Mutations in a minibinder against a bacterial effector binding domain

The target was a bacterial transcription activator effector binding domain-containing protein from Gammaproteobacteria.

Target sequence: MELKTTHVGKVLTIERYLSIPEVGPESIVCCAKAYDTAKSLGLSIEGPWHFISFGIPRDTKTQFQVKFCLPVSGTSNELQSQDIKFEFLGPFYCASRNFQGNLNQLFELGYKPLVEEINNLNSTYTGESREVYHAWEGPESESNIVEIQFGLFRE

Starting 90-residue binder: MEKERELKEFEEIQKDLVDSIREEVNESGFSEKEKEEIFRMLDFAERILKKEFKEALEKGESKKKIADIYLLMLLVFLSILKIYALMKNR

In silico complex, binder last:
Amino acid sequence: MELKTTHVGKVLTIERYLSIPEVGPESIVCCAKAYDTAKSLGLSIEGPWHFISFGIPRDTKTQFQVKFCLPVSGTSNELQSQDIKFEFLGPFYCASRNFQGNLNQLFELGYKPLVEEINNLNSTYTGESREVYHAWEGPESESNIVEIQFGLFRE
Amino acid sequence: MEKERELKEFEEIQKDLVDSIREEVNESGFSEKEKEEIFRMLDFAERILKKEFKEALEKGESKKKIADIYLLMLLVFLSILKIYALMKNR
């Protein structure tokens, strides 16, 4: 676990309110739209996808906020769509853990150890969580690198 | 018993979630190979998280720890779906 403040900077953001089952299919659509927008505006992709969630529910019907954020650089600040926008992701204080491996191990080697360490800190979650997809080669690949981040309130 | 009721409730929520995810995946643009891989991952995650929940109940873990396991179940399932969505957009 690493406690840190991240500074992602300029991103293309698509915001959605989704139920949990809708996330998969809608992520396909949103990621494609963000890539197409970056290409059409001549932007350079500067970093990995950041998928950001707020207030994940314990049911299949309640919608929660999801942001699909793609780090970019370039001179264009004009967008033709109200559905996608430029956003500046500023300081984000979080507990972080990098997970590497097969997604079958994501719980035991990623999420579980991170939450256990956070619980030892007596820290309070903000409700914002992020996944940063540094590398993905397939769900069964040992070379995937996913960084898990839980937002925390400072002291 | 109270523990038996809590386990049954967890299993019902997990089953509803997994069934709803399977339905959405079947209605999506995923290939048959991708669907098979997704369902295999969901099956594995379901088994691991149920085992974790049962063990927490048997140890008498705190209500906070039990709530954390619910959150972790949701996050793992979402992560599986997100990585497959990213693979579609390569």
């Amino acid at each position: 676990m690493e406690l840190k403040t991240t500074h992602v900077g300029k991103v293309l953001t698509i915001e959605r309110y989704l139920s949990i089952p809708e996330v998969g299919p809608e992520s396909i659509v949103c990621c494609a739209k963000a890539y197409d927008t970056a290409k059409s505006l001549g932007l350079s992709i500067e970093g990995p996808w950041h998928f950001i969630s707020f207030g994940i529910p314990r049911d299949t019907k309640t919608q929660f906020q999801v942001k699909f954020c793609l780090p970019v650089s370039g001179t264009s600040n004009e967008l033709q769509s109200q559905d996608i926008k430029f956003e500046f992701l500023g300081p984000f204080y979080c507990a972080s853990r990098n997970f590497q491996g097969n997604l079958n191990q994501l719980f035991e080697l990623g999420y579980k150890p991170l939450v256990e360490e956070i619980n030892n800190l007596n820290s309070t979650y903000t409700g914002e969580s992020r996944e940063v997809y540094h590398a993905w080669e397939g769900p069964e690949s040992e070379s995937n690198i996913v960084e898990i981040q839980f937002g925390l309130f400072r002291e | 018993m109270e523990k038996e009721r809590e386990l049954k409730e967890f299993e019902e929520i997990q089953k509803d979630l997994v069934d709803s995810i399977r339905e959405e995946v079947n209605e999506s643009g995923f290939s048959e190979k991708e669907k098979e891989e997704i369902f295999r991952m969901l099956d594995f995650a379901e088994r691991i998280l149920k085992k974790e929940f049962k063990e927490a109940l048997e140890k008498g873990e705190s209500k906070k720890k039990i709530a954390d396991i619910y959150l972790l179940m949701l996050l793992v399932f979402l992560s599986i779906l997100k990585i497959y969505a990213l693979m579609k957009n390569r």

All structures and effects on binding were computed, not measured.

1. D68N changed a residue in binder helix 3 that lay against target V115 and hydrogen-bonded to N119. It was predicted to hurt binding severely, and the complex could not be modelled reliably. Asparagine is nearly the same size as aspartate, so the charge or hydrogen-bond acceptance of the carboxylate probably mattered.

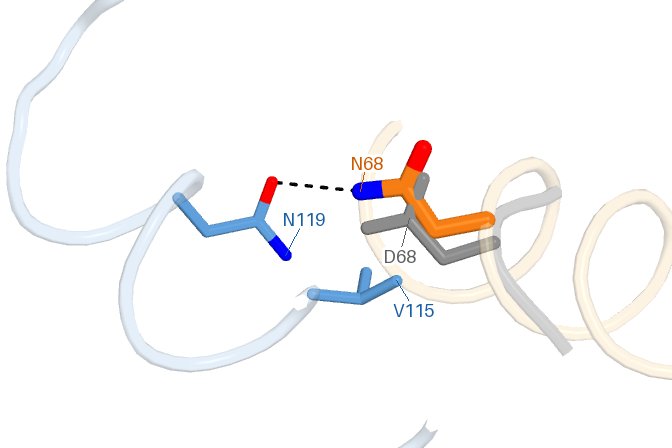
D68N near target V115 and N119, with the old side chain gray, the new one orange and target residues blue. Only one of the repeated predictions is pictured each time, with dashes for its possible hydrogen bonds; the text goes by what most predictions agree on, which may be fewer bonds.

2. F44S/V76H replaced binder residues touching target N104 and F107, respectively. This mutant's predicted binding was weaker than that of the current lead, still the starting design. S44 only grazed N104, while H76 still met F107. Lost aromatic bulk or a polar ring in a hydrophobic patch could each have been responsible.

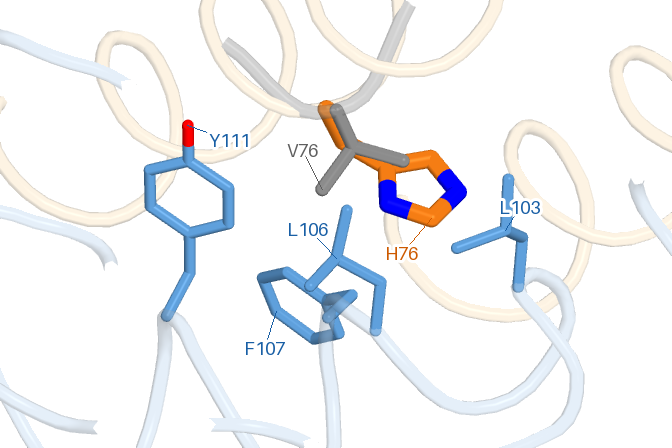
V76H near target L103, L106, F107 and Y111.

3. L72H/L75F/A85L/N89H altered helix 3. Binder L72 had contacted target F107, Y111 and V115; L75, target I56, Y111 and F150; A85, target S27 and I28; and N89 had hydrogen-bonded to the target backbone at I28 and A32. The substitutions sharply reduced predicted affinity, leaving no dependable binding mode. Added bulk may have crowded the interface, but no single mutation could be blamed.

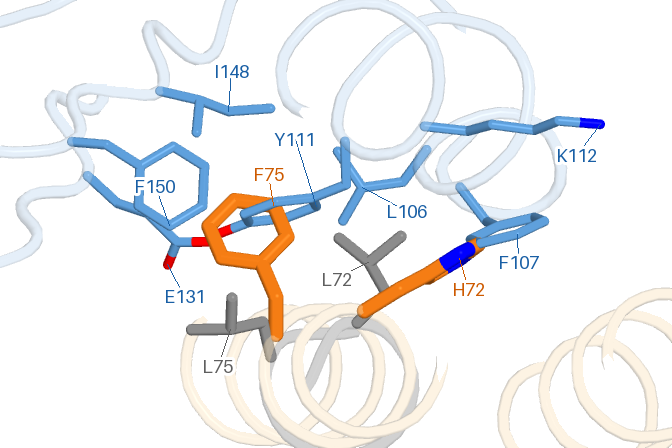
L75F and L72H, laid onto the earlier pose, near target F107, Y111, K112 and F150.

4. M87A shortened a helix 3 side chain that rested on target loop residues E137 and G138. The modelled outcome for target engagement was a large loss, with the binder's placement left uncertain. Alanine presumably could not reach the loop as methionine had.

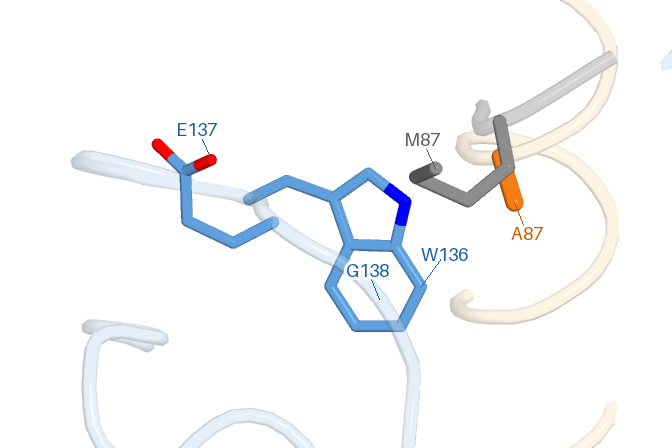
M87A near target W136, E137 and G138.

5. A85P put proline late in helix 3, where alanine had touched target S27 and I28. The predicted change in binding was a large increase, and this mutant became the current lead. P85 kept those contacts and added target C31, although binder N89 lost its hydrogen bond to I28. Proline usually disturbs helices, but here its compact ring may have filled space against the target helix or favorably adjusted the binder's end.

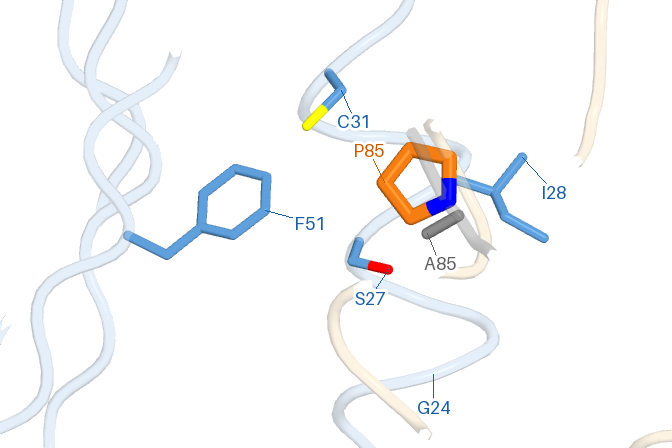
A85P near target S27, I28 and C31.

6. V25A/L49H changed a helix 1 valine without lasting target contact and a helix 2 leucine touching target F107. The pair was not predicted to change binding appreciably, and the lead was retained. A25 stayed off the interface and H49 still met F107, suggesting that a neutral ring could stand in for leucine.

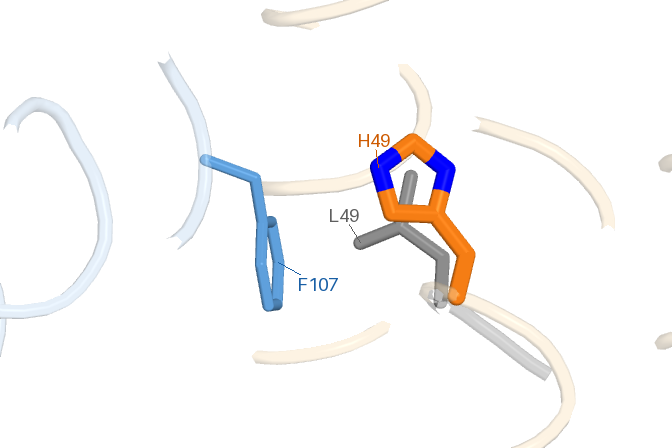
L49H beside target F107.

7. In R40Y/L49D/A67R/R90H, binder R40 had formed a salt bridge with target E140, L49 had touched F107, and the A67 backbone had hydrogen-bonded to R58; R90 had no persistent partner. Predicted binding was far weaker than the current lead's, and no credible complex emerged. Possible causes included the lost salt bridge, a carboxylate beside F107, and repulsion between the new arginine and target R58.

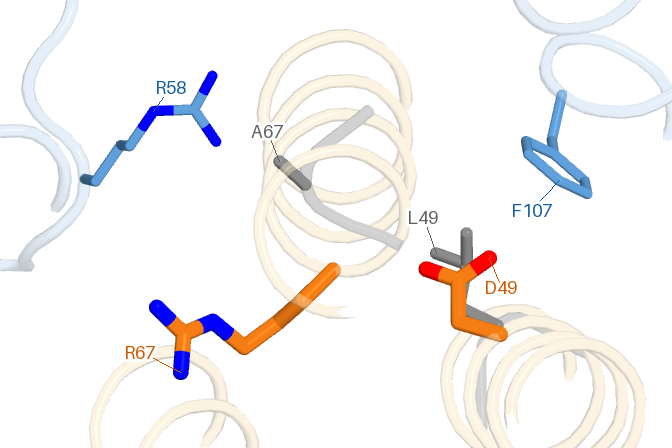
A67R and L49D, laid onto the earlier pose, near target R58 and F107.

8. L49H alone revisited the binder leucine beside target F107. The substitution was essentially neutral for predicted affinity and was not carried forward. Histidine again preserved the contact, while binder I48 and E52 lost contact with target E108 and K112, respectively, at little apparent cost.

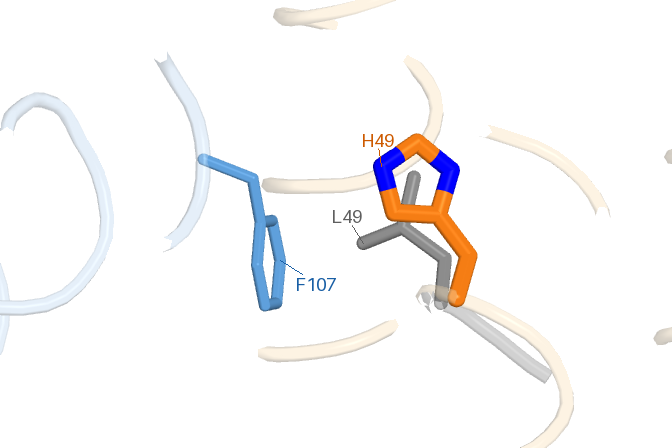
L49H and target F107.

9. I83Q/L86F changed two helix 3 residues that both contacted target Y133 and W136, with L86 also making a backbone hydrogen bond to W136. The computed outcome was an improvement in engagement, making this the current lead. Q83 touched target L103 and hydrogen-bonded to W136, while F86 nestled among target W49, F51, Y133 and W136. An amide beside tryptophan and a phenyl ring within an aromatic cluster both seemed well suited, though their contributions were not separated.

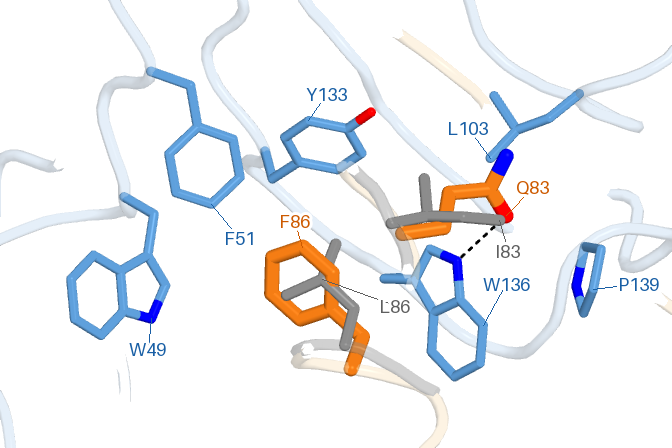
L86F and I83Q near target W49, F51, L103, Y133 and W136.

10. S20T/L81Y altered binder S20, which touched target P21, and binder L81, which lay against target I20, V23 and G24. Predicted binding showed a large decrease. Binder T20 kept its contact, but Y81 shifted from target I20 toward P21 and P25. Tyrosine may have been too large to sit as leucine had, although the threonine could also have contributed.

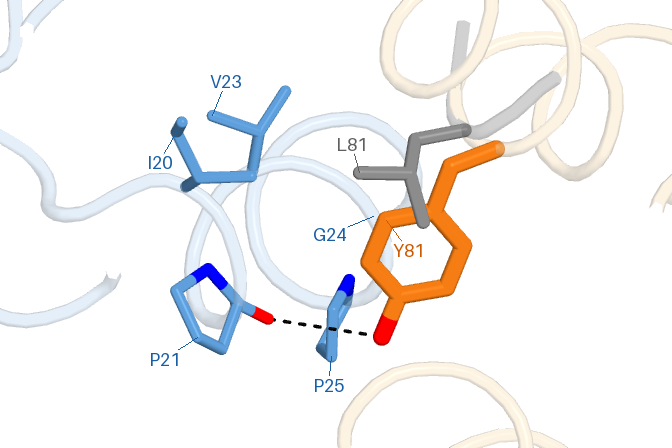
L81Y near target I20, P21, V23, G24 and P25.

11. L17F enlarged a helix 1 residue contacting target I20 and T60. It was predicted to hurt binding greatly. F17 additionally reached target R58 and D59, but binder L75 lost target I56, and S79 lost a backbone hydrogen bond to Y133. The ring may have wedged against the target loop and unseated helix 3.

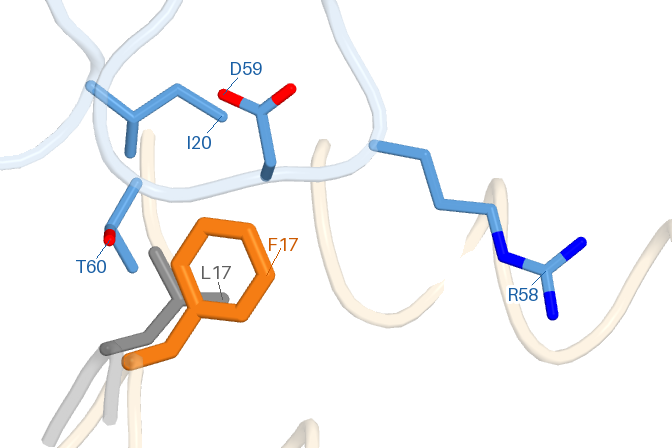
L17F near target I20, R58, D59 and T60.

12. E24M/M41I replaced binder residues touching target P21 and P139, respectively. The mutant's modelled binding was weaker than that of the current lead. M24 met target G24 and P25, and I41 spread across target L103, N104, P139 and E140. Helix 3, however, lost contacts from L74 to target I56 and from S79 to Y133, which perhaps outweighed the gains.

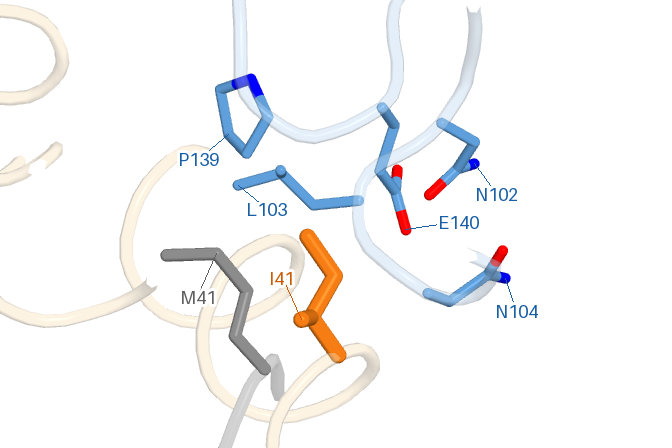
M41I near target L103, N104, P139 and E140.

13. F86Y added a hydroxyl to the binder ring lodged among target W49, F51, Y133 and W136. This substitution greatly reduced predicted affinity. Y86 held no stable contact, and binder L81 and K82 lost target V23 and Y133, respectively. The cluster apparently lacked room or a polar partner for the hydroxyl.

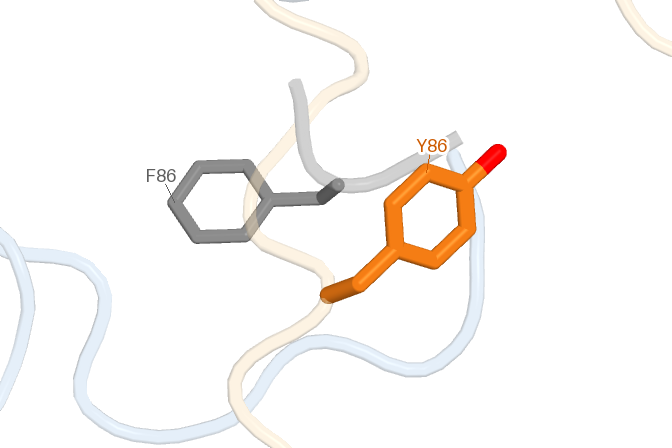
F86Y, with the old binder laid onto the new pose and no target residue close enough to be drawn.

14. S28A/Y84E changed a binder loop serine that brushed target P25 and a helix 3 tyrosine covering target G24, P25 and I28. The predicted outcome for engagement was a large loss. Binder A28 touched P25, but E84 made no lasting contact. Exchanging a broad ring for a charge against this nonpolar surface was the likelier cause, though it was not tested alone.

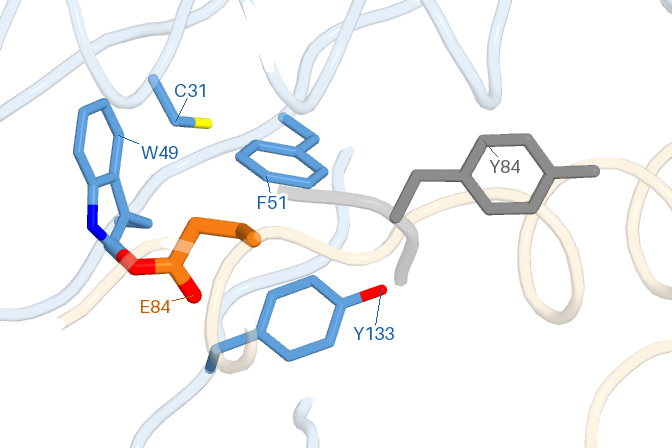
Y84E, with the old binder laid onto the new pose, near target C31, W49, F51 and Y133.

15. In S20E/I48G/K82F/K88A, binder S20 had touched target P21; I48, target F107 and E108; K82, target F51 and Y133; and K88, target I28. Predicted binding increased, and the mutant became the current lead. F82 kept the lysine's partners and added target V23, V66 and F68. E20 hydrogen-bonded to target T60 in place of binder D16, G48 made only marginal contact, and A88 still met I28. Filling a hydrophobic pocket with phenylalanine was a plausible explanation, but no mutant isolated it.

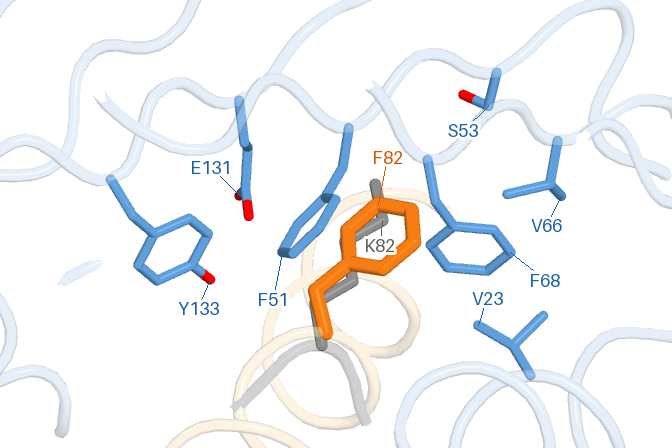
K82F near target V23, F51, V66, F68 and Y133.

16. L17N/L49Q/L75Y/F86Y introduced polar groups at binder positions that touched, in order, target I20 and T60; F107; I56, Y111, S129 and F150; and the aromatic cluster around W136. Computed binding was far weaker than the current lead's. N17 lost I20, Q49 lost F107, and Y75 kept its partners. Y86 met only target C31 and W49. Since F86Y alone had been costly in the model, it probably contributed here too.

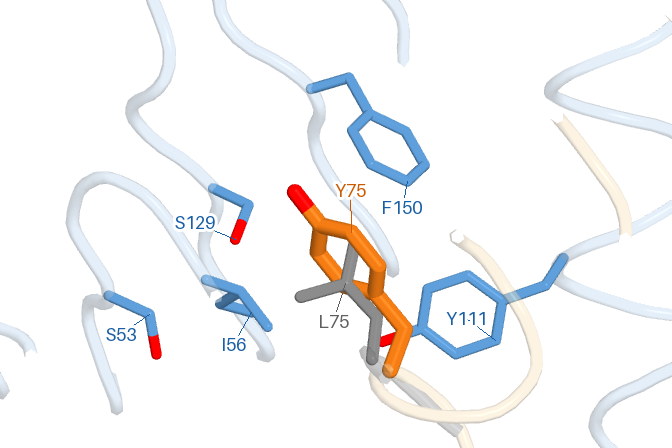
L75Y near target I56, Y111, S129 and F150.

17. L78V shortened a helix 3 residue contacting target V23, I56 and F64. The substitution was about neutral for predicted affinity and was not adopted. V78 kept I56 and traded its other partners for target I20, suggesting that this patch could accommodate either aliphatic side chain.

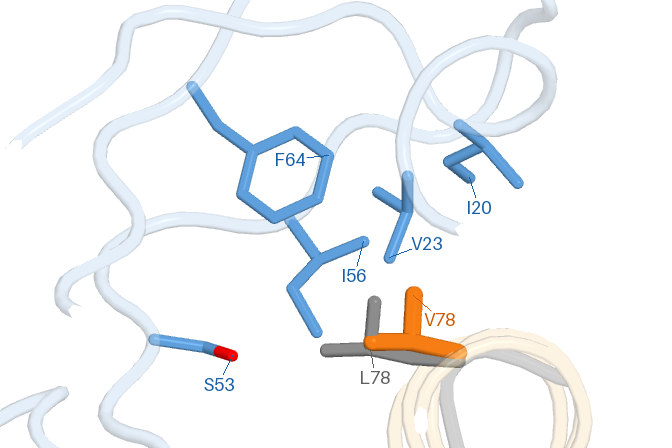
L78V near target I20, V23, I56 and F64.

The best design was mutant 15, which carried S20E/I48G/K82F/I83Q/A85P/L86F/K88A. It had a confidently modelled interface and was predicted to bind far better than the starting design.

Final sequence: MEKERELKEFEEIQKDLVDEIREEVNESGFSEKEKEEIFRMLDFAERGLKKEFKEALEKGESKKKIADIYLLMLLVFLSILFQYPFMANR

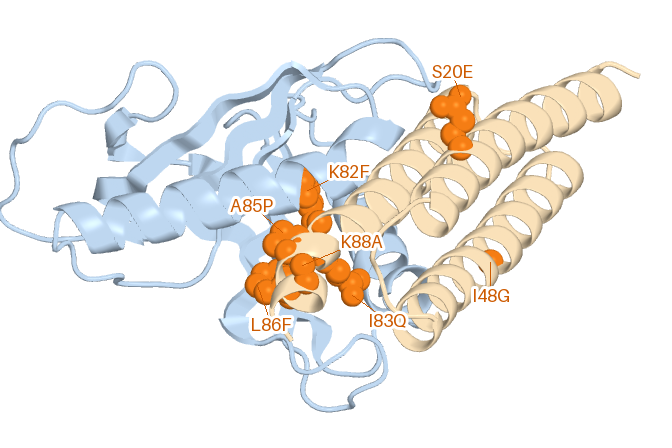
The final complex, with the target pale blue, the binder pale orange and side chains that differ from the start as orange spheres.

The predictions favored an interface carried by binder helix 3. Its end did best with phenylalanines at 82 and 86 in the hydrophobic surface around target F51 and Y133, glutamine at 83 bonding to W136, and proline at 85 against target I28 and C31. Of these, only the proline was introduced alone. The models also favored keeping binder D68 beside target N119, M87 on the W136–P139 loop, L17 against target I20, and, less certainly, Y84 over target P25 and aliphatic residues at 72, 75, 76 and 81. Binder position 49 tolerated histidine, and 78 tolerated valine. The predictions argued against a hydroxyl on the ring at 86, aromatic bulk at 17, an amide at 68 and alanine at 87, and against new peripheral contacts that came at the expense of helix 3.